Designing a minibinder for a bacterial polymerase beta nucleotidyltransferase domain-containing protein

This site mixes grease with charge. One target helix presents tyrosine, valine, methionine and leucine side chains alongside aspartates, and a nearby strand adds another leucine. A binder has to cover that nonpolar surface while accommodating carboxylates that are costly to take out of water.

The target is a bacterial polymerase beta nucleotidyltransferase domain-containing protein, or possibly one domain of it: MVCYEGSREGSLMREDIPEGQDEVIEMFLDRISPLRGEIEQIYLFGSRSRGDWRPDSDYDLLIVLKRKDGRIVDGLYDGVMDVLLSTGRLISLKIFTRSEFDRLRSIPTPFMQNLMREGIKIG

The starting binder has 63 residues: SMQMRKAIRASDAIREKYAAGKMSRADAETLMDLADILARSEDPEGAILLLDRLYDEVEKTYQ

The predicted pose of the binder on its target:
């Protein structure tokens, strides 16, 4: 398996994984892999992206979809449930279409400013 | 709140399966912890969806 500090090759679908490898994120990305064709971007944000997380901190992910329908959203939450049952860690999702995300980016809200400053693209 | 109602429903289902001898103590403790995590989540919409999935998993798996 797994990515190793000091070694970075064989480019994967995800952009850069935060240093120190995160098994929760890797498990989630694996579980939702059938949906990869529907996903344009995934960002990690919140305490996990800032580095001030605690061991029991949730994971905050923002997912940009090409289109949003119930089957795709259900599949994402099936992945969240699988991770929760397997690890006890909760992933909290913010789900947008590309057009919704682009519109949100044009508004200088505290949430978007923090996302743009601190978010880490992971897929 | 809907989040709390769903958490109570899931917790009750877990307790009922355990009391009926259909669920091990270890499983009951684990599933109760998950229900509690979801009950305290600051994402009510996501928590409600996951609590429904948790309830369904308990009812399906521990018959």
């Amino acid at each position: 398996m797994v990515c190793y500090e000091g070694s970075r090759e064989g480019s994967l679908m995800r952009e850069d994984i935060p240093e120190g490898q995160d098994e929760v994120i890797e498990m989630f990305l694996d579980r939702i892999s059938p949906l990869r064709g529907e996903i344009e971007q995934i960002y990690l944000f919140g305490s996990r992206s800032r580095g001030d997380w605690r061991p029991d901190s949730d994971y905050d992910l923002l997912i940009v979809l090409k289109r949003k329908d119930g089957r795709i959203v259900d599949g994402l939450y099936d992945g969240v449930m699988d991770v929760l049952l397997s690890t006890g860690r909760l992933i909290s999702l913010k789900i947008f279409t590309r057009s919704e995300f682009d519109r949100l980016r044009s508004i200088p809200t505290p949430f978007m400013q923090n996302l743009m400053r601190e978010g880490i693209k992971i897929g | 709140s809907m989040q709390m109602r769903k958490a109570i429903r899931a917790s009750d289902a877990i307790r009922e399966k355990y009391a009926a001898g259909k669920m091990s103590r270890a499983d009951a403790e684990t599933l109760m912890d998950l229900a509690d995590i979801l009950a305290r989540s600051e994402d009510p919409e996501g928590a409600i969806l996951l609590l429904d999935r948790l309830y369904d998993e308990v009812e399906k798996t521990y018959q």

All structures and outcomes here are predictions from modelled interfaces, with nothing measured.

At the start, binder helix 2 lays L34, I37 and L38 over the patch formed by target L84, L85 and L90. Helix 3 brings L49, L50, R53 and L54 to the target helix between D74 and M81. Mutations are always in the binder, and each design is built on and compared with the template, meaning the best design so far.

Design 1. With R53L, predicted affinity falls sharply. The helix 3 arginine forms salt bridges with target D74 and D78 and rests against Y77 and M81. Leucine offers nonpolar surface but no charge, which probably explains why the variant cannot be placed reliably on the target.

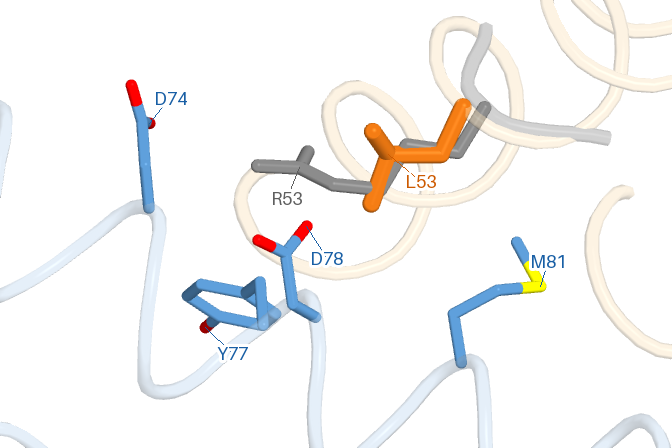
R53L, with the old side chain in gray, the new one in orange, and target D74, Y77, D78 and M81 in blue. In every panel, a dashed line is a polar contact in that particular model; the text goes by what most predictions agree on, which may be fewer bonds.

Design 2. S41Y with R53H ranks lower. Loop residue S41 only grazes target L90, and tyrosine adds bulk there, while a shorter, mostly neutral histidine is poorly suited to arginine's salt bridges. The binding mode becomes uncertain, and this pair alone cannot apportion the blame.

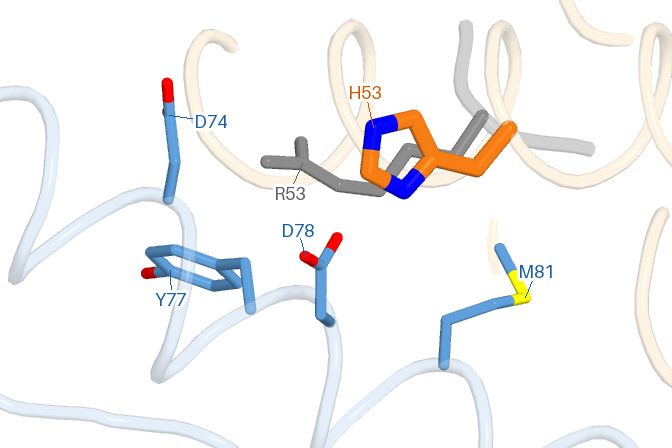
R53H beside target D74, Y77, D78 and M81.

Design 3. D43N is predicted to weaken binding. This loop aspartate just brushes target S92 and L93. Asparagine keeps its size but removes the charge, and no clear docking remains. Such faint contacts do not explain the loss.

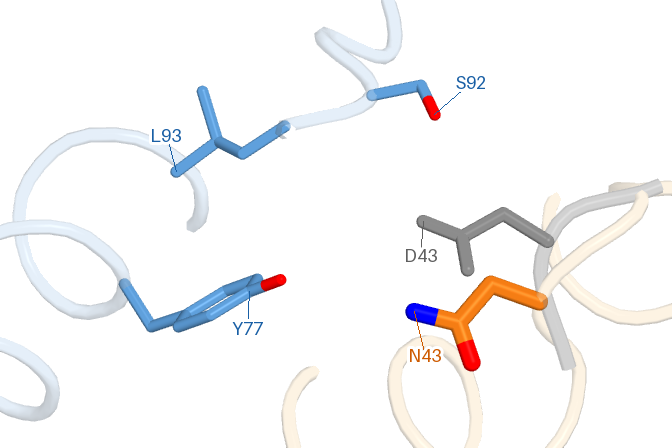
D43N laid onto the template's pose, near target Y77, S92 and L93.

Design 4. L50I scores far below the template. On helix 3, L50 nestles among target Y77, V80 and M81, whereas the variant has no dependable placement. Isoleucine is similarly greasy but branches closer to the backbone, so shape seems to matter here.

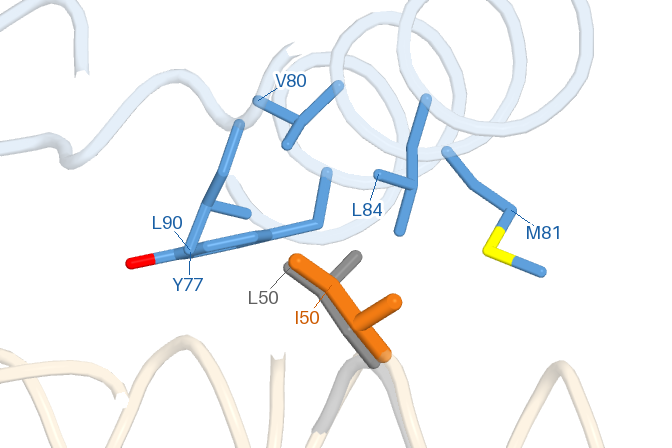
L50I overlaid on the template's pose, with target Y77, V80, M81, L84 and L90.

Design 5. R53H alone is predicted to be very harmful. No convincing complex emerges, plausibly because histidine cannot replace the bridges to target D74 and D78. The drop is larger than in design 2, hinting that S41Y softens it there.

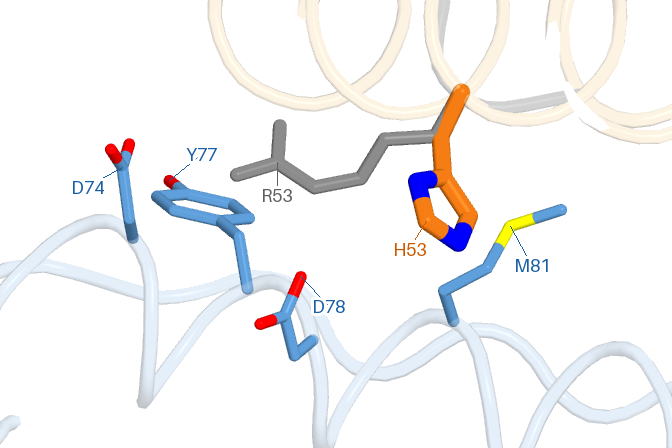
R53H laid onto the template's pose, facing target D74, Y77, D78 and M81.

Design 6. D43V ranks lower. A small hydrophobe replaces the aspartate at the edge of target S92 and L93, and the docking becomes unclear. Since asparagine also loses ground, the carboxylate may help through its charge or by shaping the loop.

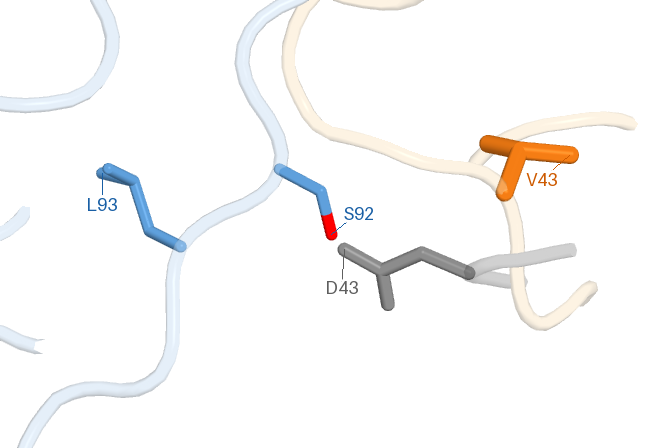
D43V overlaid on the template's pose, beside target S92 and L93.

Design 7. With A13L, predicted affinity rises sharply, and this becomes the template. Neither alanine nor leucine at this helix 1 position keeps any contact with the target, so the interface offers no explanation. The larger side chain may fill space between the binder's helices and steady its binding face.

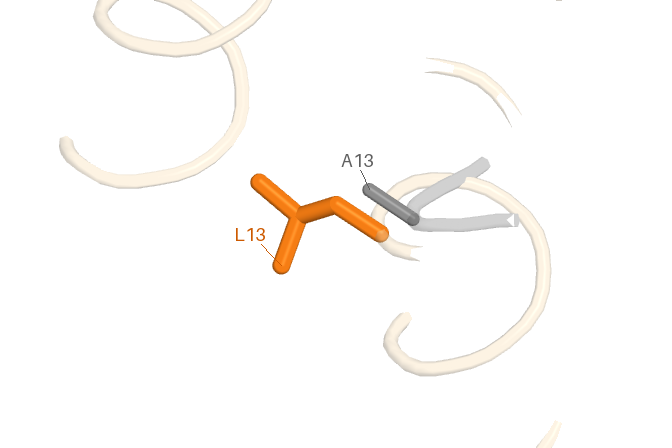
A13L, with no target residue close enough to draw.

Design 8. L38I plus L49E scores below the template. The binder docks differently: residue 38 on helix 2 leaves target L84 and L90 for M81, and residue 49 on helix 3 loses its hold on target Y77. Either the altered branching or a new negative charge near an acidic site could be responsible.

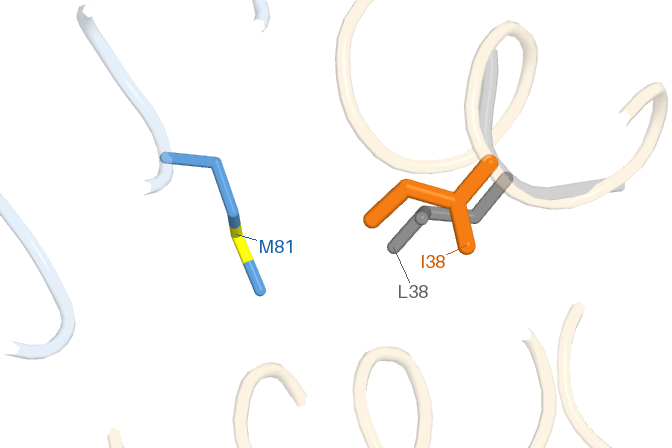
L38I near target M81, with the old binder laid onto the new pose.

Design 9. I37T with D43Q is predicted to weaken binding greatly. On helix 2, I37 sits against target L90, which the smaller, more polar threonine hardly reaches. Q43 skims target S92 and L93 much as aspartate does. Lost nonpolar contact is a reasonable suspect, but earlier D43 replacements hurt on their own, so both may contribute.

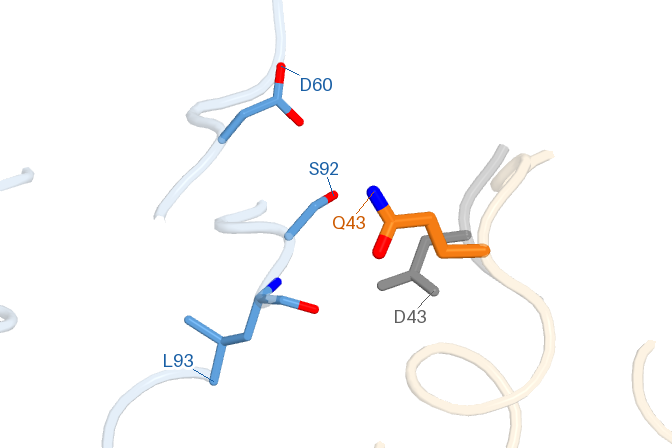
D43Q with target D60, S92 and L93.

Design 10. D33R is predicted to be helpful and joins A13L in the template. This helix 2 position has no lasting target contact before or after. Reversing its charge might improve longer-range attraction to the target's acidic residues, though no direct interaction shows this.

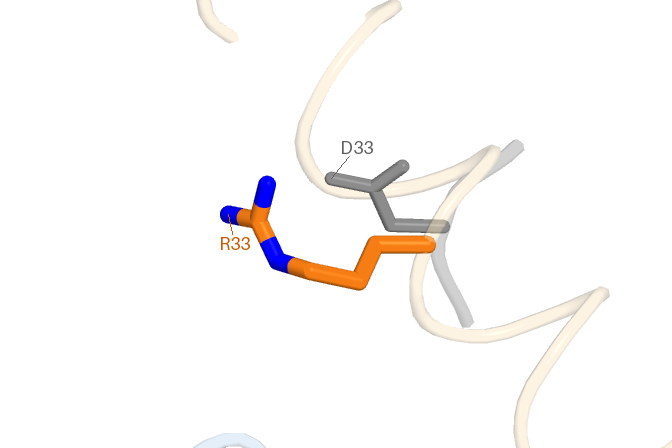
D33R, with no target residue within drawing range.

Design 11. L38W ranks far lower. The leucine fits against target L84 and L90, and with tryptophan the binder finds no reliable position. The indole is probably too large for that space.

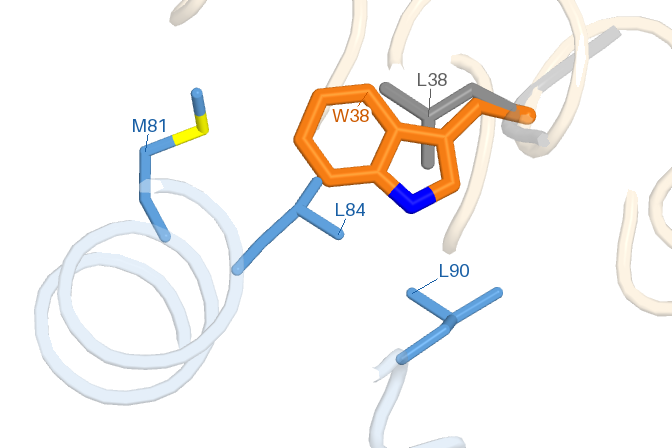
L38W laid onto the template's pose, among target M81, L84 and L90.

Design 12. R53H, now alongside A13L and D33R, makes predicted affinity fall steeply. In this template, R53 hydrogen bonds to the backbone of target D74, in addition to its salt bridges and its contacts with Y77 and M81. Histidine again leaves the docking unresolved, so gains elsewhere have not made arginine dispensable.

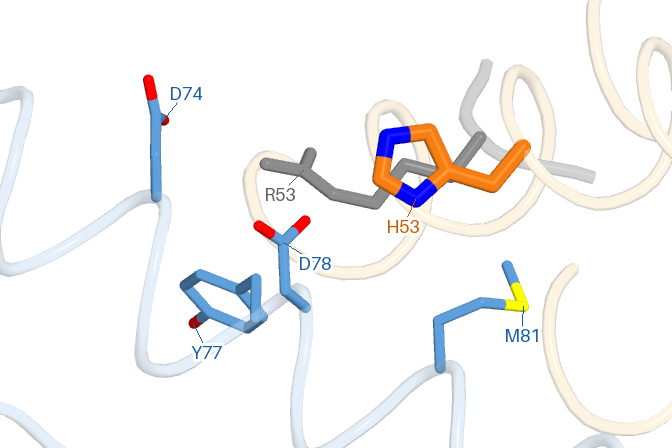
R53H and the surrounding target residues D74, Y77, D78 and M81.

Design 13. L34M with L50K is predicted to be harmful. In a changed pose, residue 34 on helix 2 moves from target L84 and L85 to V80 and M81. Residue 50 keeps target M81 but loses Y77 and V80. The cost of burying lysine's charge could drive the shift, although neither mutation is isolated.

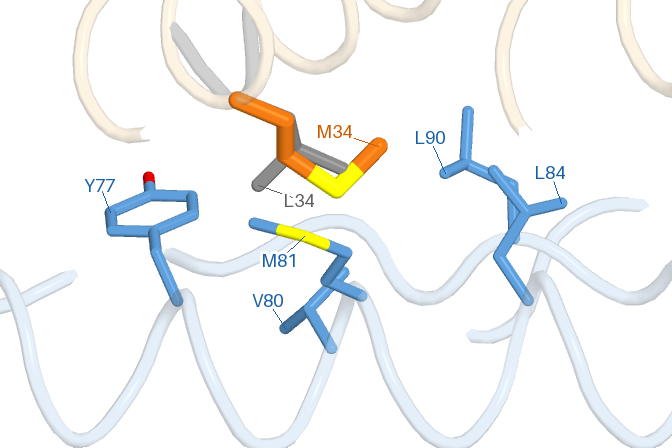
L34M with target Y77, V80, M81, L84 and L90, the old binder laid onto the new pose.

Design 14. L34M with L50A scores far below the template, and no trustworthy bound arrangement remains. Alanine is likely too short to cover target Y77, V80 and M81, which fits a preference for leucine's shape at position 50. M34 may also disturb the contact with target L84 and L85.

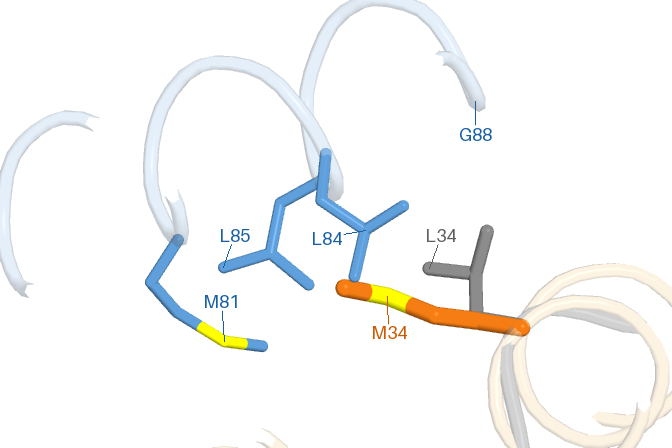
L34M overlaid on the template's pose, near target M81, L84, L85 and G88.

Design 15. T30Y with D56A is predicted to strengthen binding, and both enter the template. T30 on helix 2 has no persistent target contact, whereas tyrosine reaches across to lie against target L85 and hydrogen bond to the backbone of L84, L85 and G88. Position 56 on helix 3 stays out of contact. The new interactions are a tempting explanation, but alanine also favors helices, and neither mutation is tested alone.

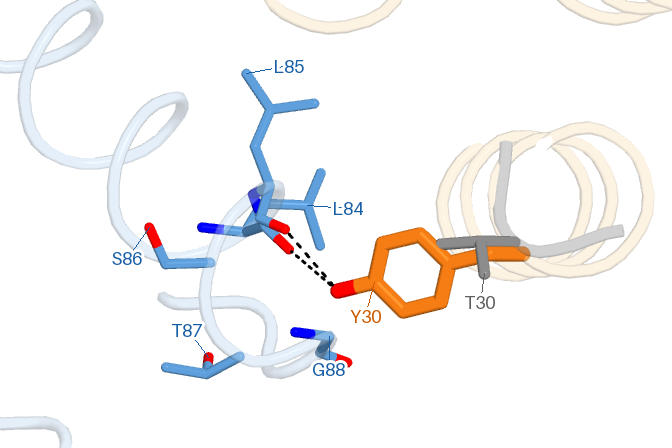
T30Y beside target L84, L85, S86, T87 and G88.

Design 16. With L34R, predicted affinity falls a long way. L34 covers target L84 and L85, and the arginine variant has no well-defined docking. Those leucines offer nothing to pair with a charge, so burying one there is probably costly.

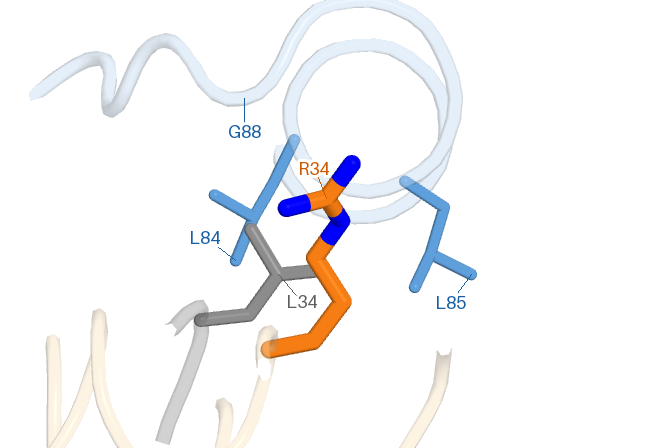
L34R beside target L84, L85 and G88.

Design 17. Y30V with E57Y ranks about level, and the template is kept. Valine gives up Y30's backbone hydrogen bonds and its contact with target L85. On helix 3, residue 57 leans on target L85 as either glutamate or tyrosine. Perhaps the new ring compensates for the lost one, or perhaps Y30 matters less than its contacts suggest.

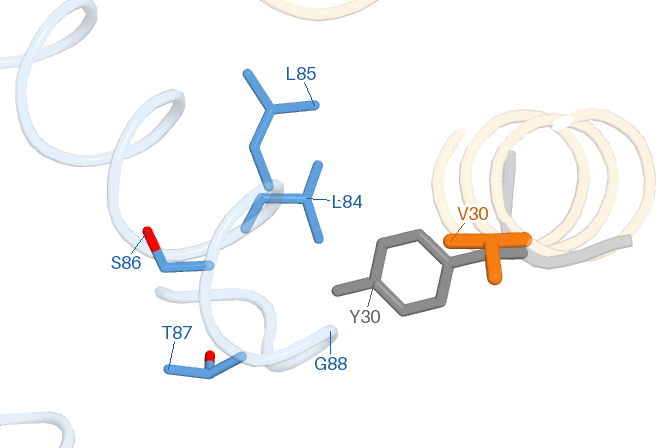
Y30V beside target L84, L85, S86, T87 and G88.

Design 18. L38N is predicted to weaken binding severely. Asparagine is near leucine in size but would put a polar amide against target L84 and L90, and the binder's placement becomes doubtful. Together with the isoleucine and tryptophan variants, this suggests that both shape and nonpolar character count here.

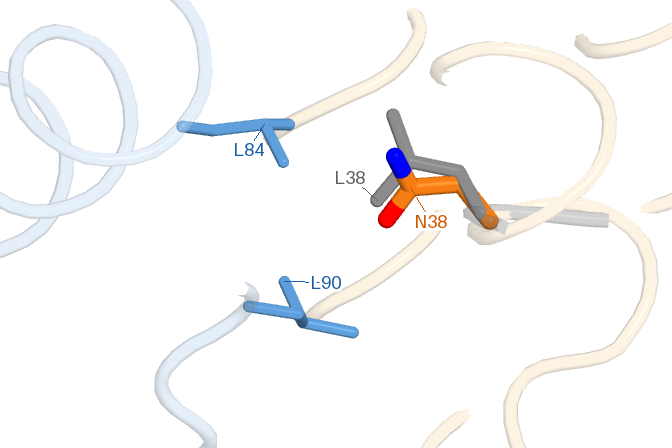
L38N laid onto the template's pose, with target L84 and L90.

The best overall is design 15, which carries A13L, T30Y, D33R and D56A and ranks far higher than the start, with a confidently predicted interface: SMQMRKAIRASDLIREKYAAGKMSRADAEYLMRLADILARSEDPEGAILLLDRLYAEVEKTYQ

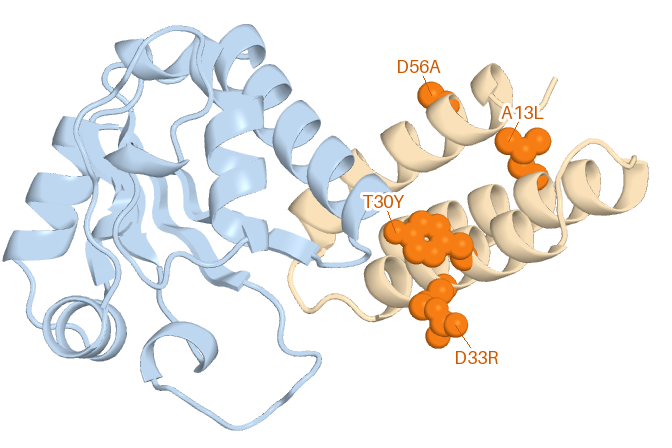
The final complex, with the target in pale blue, the binder in pale orange, and side chains that differ from the start as orange spheres.

For this target, the predictions favor a leucine-rich face with a well-placed arginine. Binder R53 pairs with target D74 and D78 while lying against Y77 and M81, and neither leucine nor histidine substitutes for it. Leucine is preferred at binder position 50 for target Y77, V80 and M81, and at 34 and 38 for the patch around target L84. Binder I37, L49 and L54 complete the nonpolar face, though none is tested individually.

At the rim, the predictions favor keeping binder D43, and they accommodate a tyrosine at 30 or 57 next to target L85, although its separate value is unclear. Away from direct contact, they favor leucine at 13 and arginine at 33. They argue against putting charged or polar groups into the nonpolar patch, and against changing the size or branching of its central leucines, even by a swap as modest as isoleucine.